User: The target is riboflavin kinase from Staphylothermus marinus.

Target sequence: MPIKLKGKIVSGLGVGAKYVQLYRGVFNKYLGIDPYPGTLNIDIGQDFFIYTKKLKAKIIPPPRKGLGCVLAYPGILMGIKIYVIKPCITNHGRNILEIISDKNLRKTLNLKDNDIVEIIIYDEEDYSYI

Starting antibody Fv: VH: QVQLVQSGAEVKKPGSSVKVSCKASGGTFSNYFIHWVRQAPGQGLEWMGIILPLYDTTYYNQRFKGRVTITADESTSTAYMELSSLRSEDTAVYYCARDNNPGSLDGRLDVWGQGTLVTVSS VL: DIVMTQTPLSLSVTPGQPASISCRSSQSLLDDGGDSWLHWYLQKPGQSPQLLIYEASNRASGVPDRFSGSGSGTDFTLKISRVEAEDVGVYYCMQVLELPHTFGQGTKLEIK

In silico complex, binder last:
């Protein structure tokens, strides 16, 4: 069952750019995207881990020694394919979702801090062209 | 020190299913990847898939194409591997193994279960 | 899937003599940092596999220093400087760069 979540856009674009660049190759290989170097962060006001047992993530191996694996949850934001990313180990209580895309989501969708958006997160990992 | 203890040997008929358990004791369970590996008699090791119990996140080797299901029960610290539509070539010893660090997918499998012989015969 | 090929598939060695096992991958096992994601396991008769060498050249805890691993990218070697009776078993290389993880066919070591 797809999950719909509302959230408020928060600052953090520069926080994620380094991680996206470190993982660019594995995101391309396993997700099929060339990610924009940054994350869109949204505050959903609740613990995302409530949903992780109901969702099927893609497992992305670490790109090099010393880095962790990443779970990627496929989704849609305003018609654009996205992924919610989470490190394989993280603390509970996280209400901030980090979102990657092949597009600069803020620029493409004219999004600003404090805007409310809805994302849809899928059980399916495969979005091939079939 | 963690140990993985598996369920006992099973004899199954073709077309049936088997569910092998792997119980962790003496250590933590839910934040480690648990791997499943099998070995047919006189043959090499074959990697089947993984689970990260904390998030119920799985990956299956496509060789088994929908016949394998890996699950976990955090309350009992037990992982399960179910193989359906059994064939004679599924006769093997089935092992569980734990990755070396929390959230690690290094494939450094330093803790192994004792193995479970599953025999598929008519 | 990355194919792992071991040579030889069988070795018979006089005690005290060296042994060498080769493992080759169909694709490079290098990560972005230049480390190779190749492990070696030993399965002694009647036992579960045990980790010997991780990341091509690092000995696992408790593994004697007569075992050494070398190589990078696609070509890897496991060496035993002086084979002992307890070294009998089947040696497997395993790539762990990507899913699915894959094993070599195994190399059976016997004492002559």
């Amino acid at each position: 069952m797809p999950i719909k979540l509302k959230g408020k856009i928060v600052s953090g674009l520069g926080v994620g750019a380094k991680y996206v660049q470190l993982y660019r190759g594995v995101f391309n290989k396993y997700l099929g995207i060339d990610p924009y170097p940054g994350t869109l962060n949204i505050d959903i006001g609740q613990d995302f881990f409530i949903y992780t047992k109901k969702l099927k993530a893609k497992i992305i191996p670490p790109p090099r020694k010393g880095l962790g694996c990443v779970l990627a949850y496929p989704g849609i934001l305003m018609g654009i394919k996205i992924y919610v990313i989470k490190p394989c180990i993280t603390n509970h209580g996280r209400n901030i979702l980090e979102i990657i895309s092949d597009k600069n989501l803020r620029k493409t969708l004219n999004l600003k801090d404090n805007d409310i958006v809805e994302i849809i997160i899928y059980d399916e990992e495969d979005y091939s062209y079939i | 020190q963690v140990q993985l203890v598996q369920s006992g040997a099973e004899v199954k008929k073709p077309g049936s299913s088997v569910k092998v358990s792997c119980k962790a004791s003496g250590g933590t369970f839910s934040n480690y990847f648990i791997h499943w590996v099998r070995q047919a008699p006189g043959q090499g090791l074959e990697w089947m898939g993984i689970i990260l119990p904390l998030y119920d996140t799985t990956y299956y080797n496509q060789r088994f194409k929908g016949r394998v299901t890996i699950t976990a029960d955090e309350s009992t610290s037990t992982a399960y591997m179910e193989l359906s539509s059994l064939r004679s070539e599924d006769t093997a010893v089935y092992y569980c193994a734990r990755d070396n660090n929390p959230g690690s997918l290094d494939g450094r499998l330093d803790v192994w279960g004792q193995g479970t012989l599953v025999t598929v015969s008519s | 899937d990355i194919v792992m090929t071991q040579t030889p598939l069988s070795l018979s060695v006089t005690p005290g003599q060296p042994a060498s096992i080769s493992c080759r991958s169909s694709q490079s096992l290098l990560d972005d940092g230049g480390d190779s994601w190749l492990h070696w396991y030993l399965q002694k008769p009647g036992q579960s596999p045990q980790l010997l060498i991780y990341e091509a050249s690092n000995r696992a805890s408790g593994v004697p220093d007569r075992f050494s691993g070398s190589g990078s990218g696609t070509d890897f070697t496991l060496k035993i400087s002086r084979v002992e009776a307890e070294d009998v078993g089947v040696y497997y290389c395993m790539q762990v760069l990507e899913l699915p993880h894959t094993f070599g066919q195994g190399t059976k070591l016997e004492i002559k």

Expert: All structures and effects here are computed predictions, not experimental measurements.

User: With each chain numbered sequentially, the first candidate carries heavy p.Ser104Lys and light p.Trp37Arg, p.Ala56Val and p.Glu98Asp. True or false: it would outperform the starting design.

Expert: True, it is predicted to bind slightly better, and it becomes the template for further swaps. Light Asp98 keeps glutamate's salt bridge to target Lys29 and adds a hydrogen bond to target Tyr30. Heavy Lys104 hydrogen-bonds to the target's Gly66 backbone and rests against Leu67, where serine has no steady partner. Light Arg37 trades tryptophan's packing against target Lys65 for glancing contacts, and light 56 stays unengaged. No single swap can take the credit.

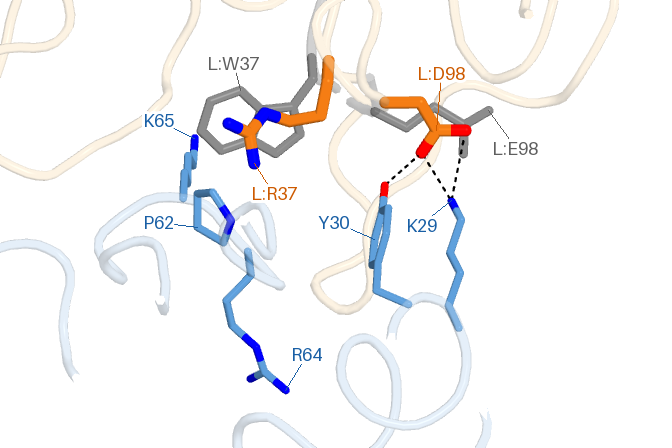
Light p.Glu98Asp and p.Trp37Arg, old side chains gray and new ones orange, with target Lys29, Tyr30, Pro62, Arg64 and Lys65 in blue. Here and below, any dashes link polar atoms that lie close in one sampled model; a bond that most other predictions lack is treated as absent in the text.

User: How do heavy p.Tyr55Thr and p.Thr57Leu with light p.Asp32Ile and p.Asp98Tyr look for binding?

Expert: Poor; predicted binding deteriorates sharply. In the template, heavy Tyr55 lies against target Phe49, Leu71, Cys88 and Thr90, and heavy Thr57 against target Ile59. Light Asp32 holds target Pro63, while light Asp98 pairs with target Lys29. The candidate cannot be placed reliably, so its contacts are unknown, but removing both a broad aromatic surface and a charge pair is plausibly costly.

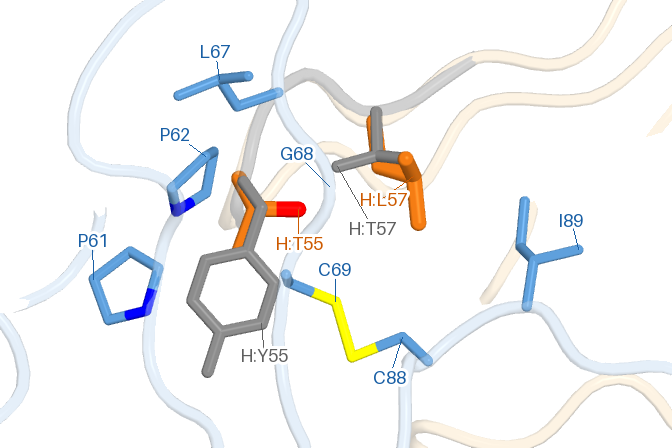
Heavy p.Tyr55Thr and p.Thr57Leu, with the old binder overlaid on the new pose, near target Pro61, Pro62, Leu67, Cys69, Cys88 and Ile89.

User: Which better describes the candidate with heavy p.Asn31Asp and p.Asn100Ser: a stronger binder than the template, or a weaker one?

Expert: A slightly stronger one, by prediction, so both swaps carry forward. Heavy Asp31 settles against target Ile89, where asparagine has no lasting contact, and heavy 100 has no steady partner either way. Light Asp31 regains a hydrogen bond to the target's Lys65 backbone, and light Leu99 reaches target Pro61, though heavy Lys104 leaves target Leu67. The gain may come from small adjustments across the loops.

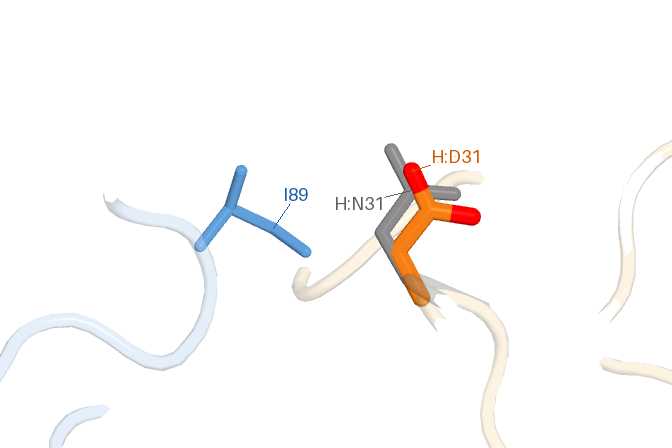
Heavy p.Asn31Asp beside target Ile89.

User: Is heavy p.Asp31Asn with light p.Gly33Asn better, worse, or the same as the template?

Expert: Far worse for predicted binding. Heavy 31 still meets target Ile89, and light Asn33 presses on target Arg64, which glycine only grazes. However, heavy Phe33, Pro53 and Leu54 lose their respective contacts with target Ile59, Lys53 and Phe49. Glycine allows backbone shapes that most residues resist, so replacing it may bend the light loop and shift the antibody.

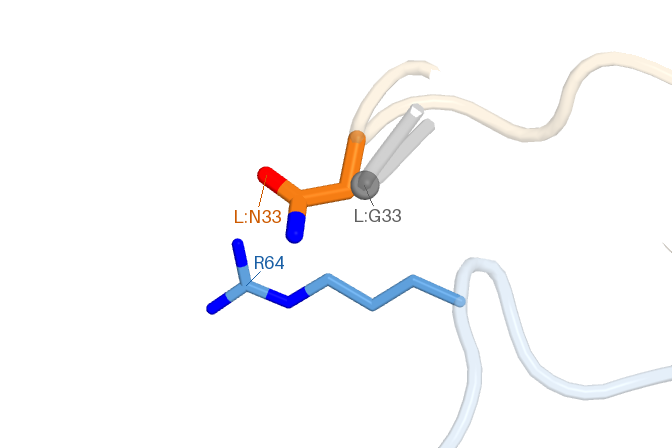
Light p.Gly33Asn beside target Arg64.

User: Does heavy p.Asp31Asn alone do anything to binding at all?

Expert: Not really; it is predicted to be neutral, and the template keeps aspartate. Asparagine leaves target Ile89 and skims target Cys88 and Thr90. Links to target Lys53 disappear, perhaps offset by heavy Leu54 meeting target Thr90 and heavy Tyr55 bonding to the target's Pro87 backbone. This points to light p.Gly33Asn, alone or in combination, as the previous candidate's problem.

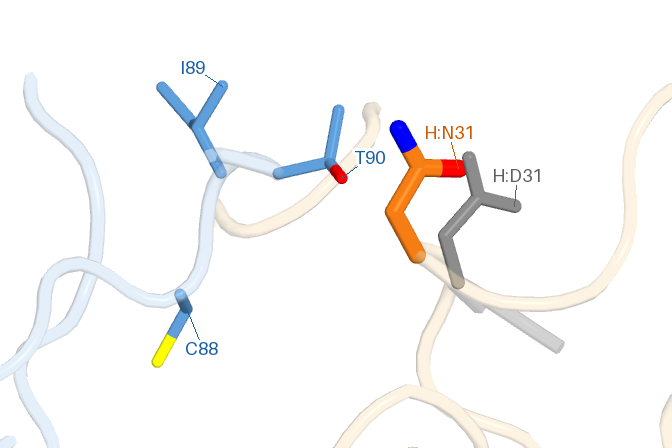
Heavy p.Asp31Asn with target Cys88, Ile89 and Thr90.

User: How do heavy p.Gly103His and p.Leu105Trp change affinity for the target?

Expert: They are expected to lower it. Heavy Gly103 makes a backbone-to-backbone hydrogen bond with target Cys69, which heavy Leu105 also touches. Histidine instead meets target Ile89, tryptophan meets target Ile59 and Pro61, and heavy Lys104 loses its bond to target Gly66. The added bulk probably stops this loop from lying close to the target backbone, though either swap could be responsible.

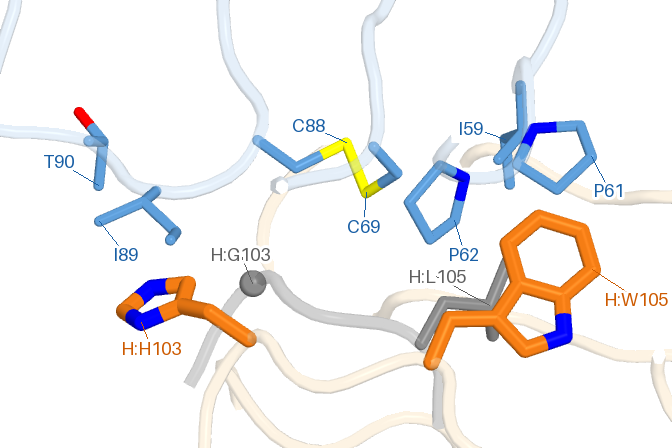
Heavy p.Leu105Trp and p.Gly103His with target Ile59, Pro61, Cys69 and Ile89.

User: True or false: light p.Asp98Trp would outperform the template.

Expert: False, it is predicted to underperform. Tryptophan spreads over Val26, Lys29 and Tyr30 of the target, but gives up aspartate's salt bridge to Lys29 and hydrogen bond to Tyr30. Extra nonpolar surface apparently cannot replace a negative charge facing that lysine.

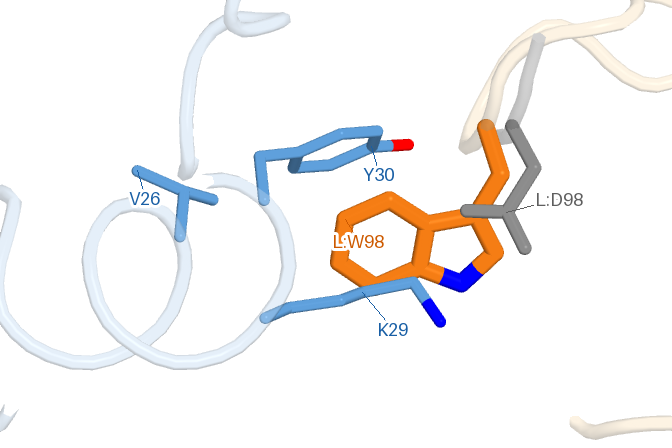
Light p.Asp98Trp with target Val26, Lys29 and Tyr30.

User: How does heavy p.Lys104Ser look for binding?

Expert: Unremarkable, with computed binding about unchanged, so lysine stays. Serine drops the hydrogen bond to the target's Gly66 backbone and finds no steady replacement. That bond seems to be worth little, perhaps because water can satisfy the same groups, so the first candidate's gain may owe more to its other swaps.

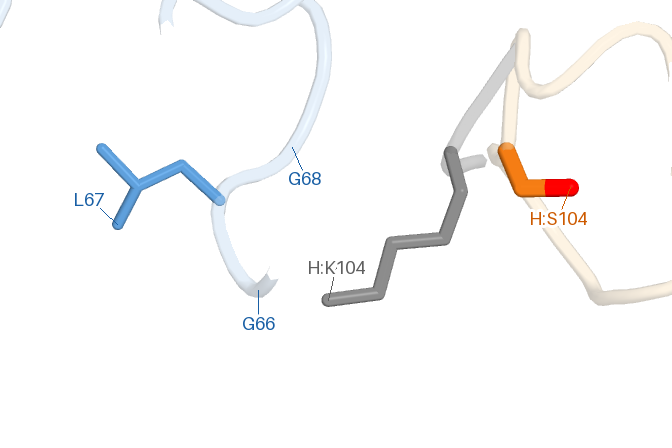
Heavy p.Lys104Ser with target Gly66, Leu67 and Gly68.

User: Does heavy p.Thr57Phe with light p.Asp31Trp make a stronger binder than the template, or a weaker one?

Expert: A much weaker one, as modelled. In the template, heavy Thr57 fits against target Ile59 and Leu71, while light Asp31 lies along target Arg64 and bonds to the Lys65 backbone. Large rings could crowd either site, and tryptophan also removes an acid from beside a basic loop. No trustworthy arrangement of the complex emerges, so both explanations remain guesses.

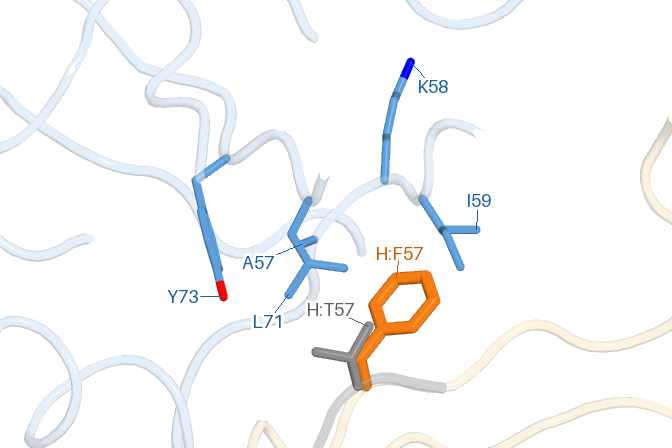
Heavy p.Thr57Phe with target Ala57, Lys58, Ile59, Leu71 and Tyr73.

User: Is light p.Asp98Leu better, worse, or the same for binding?

Expert: Much worse, according to the prediction. Leucine branches like aspartate, but its side chain forms neither salt bridges nor hydrogen bonds, and it merely brushes target Lys29 and Tyr30. Together with the tryptophan result, this suggests the carboxylate is what matters. Tryptophan may suffer less because it recovers some packing.

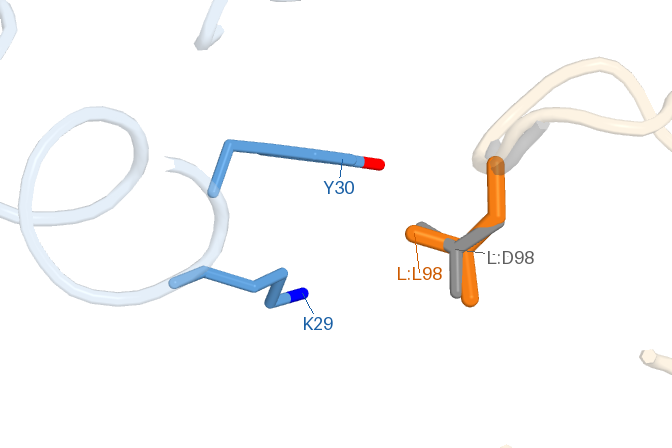
Light p.Asp98Leu with target Lys29 and Tyr30.

User: Does heavy p.Thr57Ala do anything to binding?

Expert: Yes, it strengthens predicted binding, and this candidate becomes the template. Alanine keeps the contact with target Ile59 and gives up target Leu71. Meanwhile light Glu55 closes against target Lys65, and the light Leu99 backbone bonds to target Tyr30. A small side chain without a hydroxyl may suit this hydrophobic strand surface and let the antibody seat better.

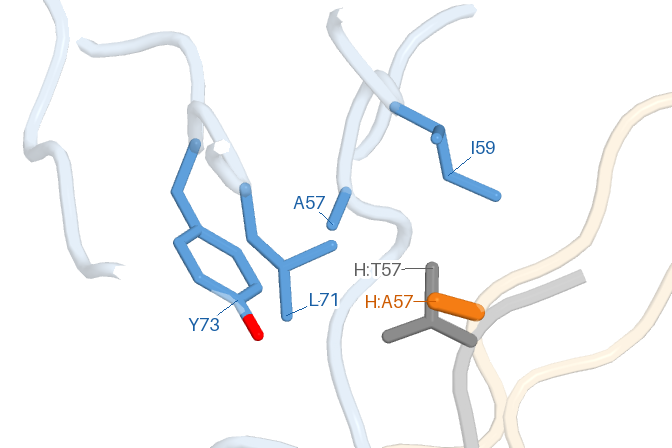
Heavy p.Thr57Ala with target Ala57, Ile59, Leu71 and Tyr73.

User: How do light p.Asp31Glu and p.Asp98Thr change affinity?

Expert: They are predicted to lower it greatly. Light Thr98 loses the salt bridge and hardly reaches target Lys29 and Tyr30. Light Glu31 preserves the contacts with target Arg64 and Lys65, but neighbouring light Asp32 loses both its backbone bond and its packing with target Pro63. The missing charge fits the earlier results at light 98, although the longer glutamate may also displace its loop.

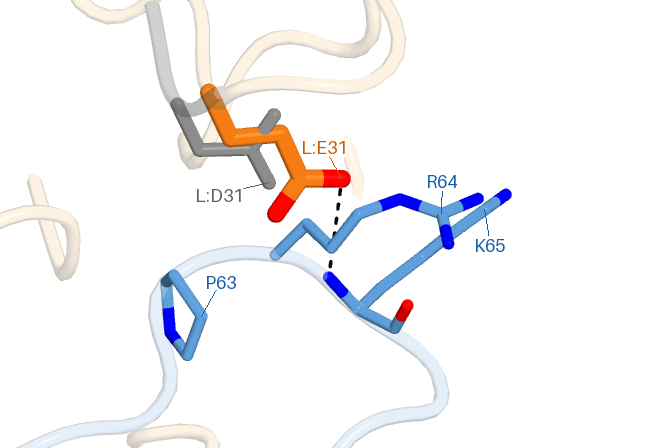
Light p.Asp31Glu with target Pro63, Arg64 and Lys65.

User: True or false: heavy p.Pro102Trp with p.Lys104Ser would outperform the template.

Expert: False, the two are predicted to tie, and the template stands. Despite its size, tryptophan only grazes target Ile89, just as proline does. Serine again gives up the bond to target Gly66, making only faint contact with target Leu67 and Ile89. Both side chains appear peripheral.

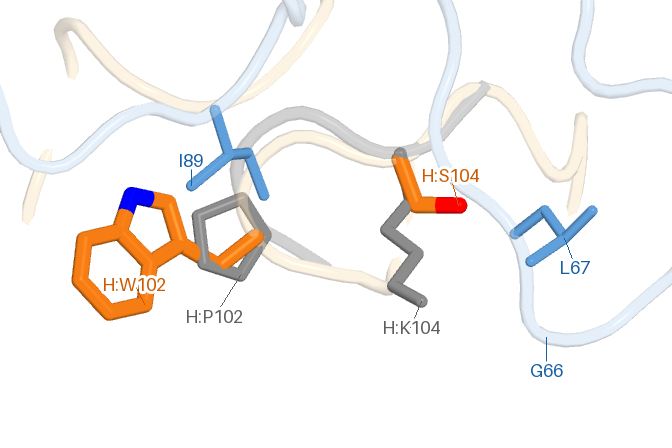
Heavy p.Lys104Ser and p.Pro102Trp with target Gly66, Leu67 and Ile89.

User: How do heavy p.Ala57Thr, p.Asn101Asp and p.Lys104Tyr with light p.Leu99Phe look?

Expert: Poor; modelled binding deteriorates. Heavy Tyr104 exchanges lysine's hydrogen bond for packing along target Gly66, Leu67, Gly68 and Ile89, and light Phe99 adds packing against target Tyr30 and Ile59. Heavy 101 remains unengaged. Heavy Thr57 touches target Ala57 as well as Ile59, but heavy Phe33 and Ile50 come away from that isoleucine. Undoing the helpful alanine is a plausible cause, though it is not isolated here.

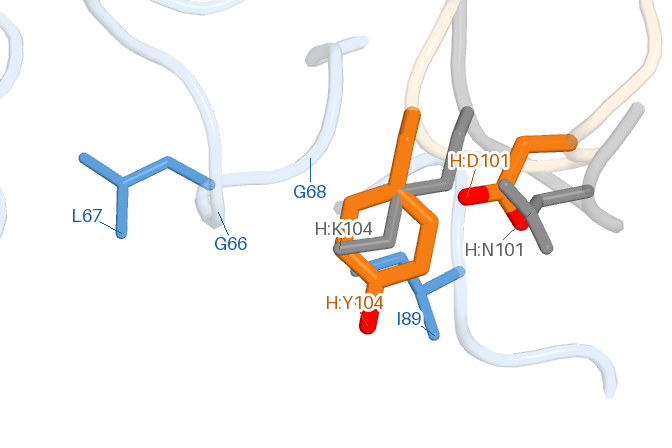
Heavy p.Lys104Tyr and p.Asn101Asp with target Gly66, Leu67, Gly68 and Ile89.

User: Which design is best overall?

Expert: The template established by heavy p.Thr57Ala, which also carries heavy p.Asn31Asp, p.Asn100Ser and p.Ser104Lys and light p.Trp37Arg, p.Ala56Val and p.Glu98Asp. It is predicted to bind far better than the start, with a confidently modelled interface.

Final sequence: VH: QVQLVQSGAEVKKPGSSVKVSCKASGGTFSDYFIHWVRQAPGQGLEWMGIILPLYDATYYNQRFKGRVTITADESTSTAYMELSSLRSEDTAVYYCARDSNPGKLDGRLDVWGQGTLVTVSS VL: DIVMTQTPLSLSVTPGQPASISCRSSQSLLDDGGDSRLHWYLQKPGQSPQLLIYEVSNRASGVPDRFSGSGSGTDFTLKISRVEAEDVGVYYCMQVLDLPHTFGQGTKLEIK

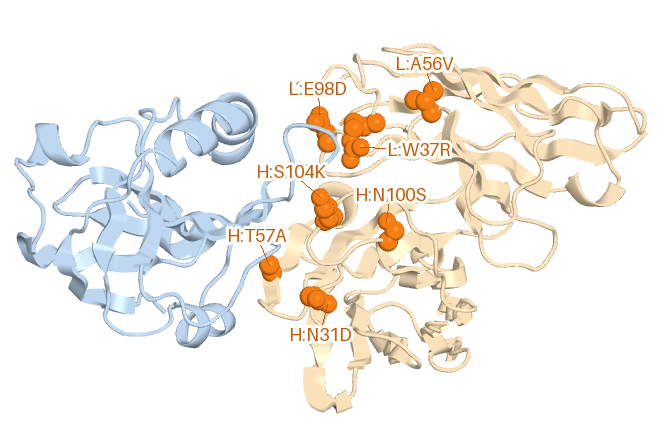
The whole final complex, with the target pale blue, the binder pale orange and side chains that differ from the start as orange spheres.

User: What does this target want from a binder?

Expert: The predictions favor light-chain acids facing the target's basic residues. The clearest case is light Asp98 opposite target Lys29. Light Asp31, Asp32, Asp35 and Glu55 also surround the target loop from Pro63 to Lys65.

On the heavy chain, they favor aromatic and aliphatic side chains over the hydrophobic patch: Phe33 and Ile50 on target Ile59, Leu54 and Tyr55 on target Phe49, and Leu105 on target Pro61 and Cys69, although none is tested alone. Heavy 57 does best as a small alanine, while heavy 31, 102 and 104 tolerate some change.

They disfavor removing the charge at light 98. Less certainly, since those swaps come in groups, they also disfavor replacing light Gly33 or heavy Gly103, shrinking heavy Tyr55, and enlarging heavy 57, heavy 105 or light 31.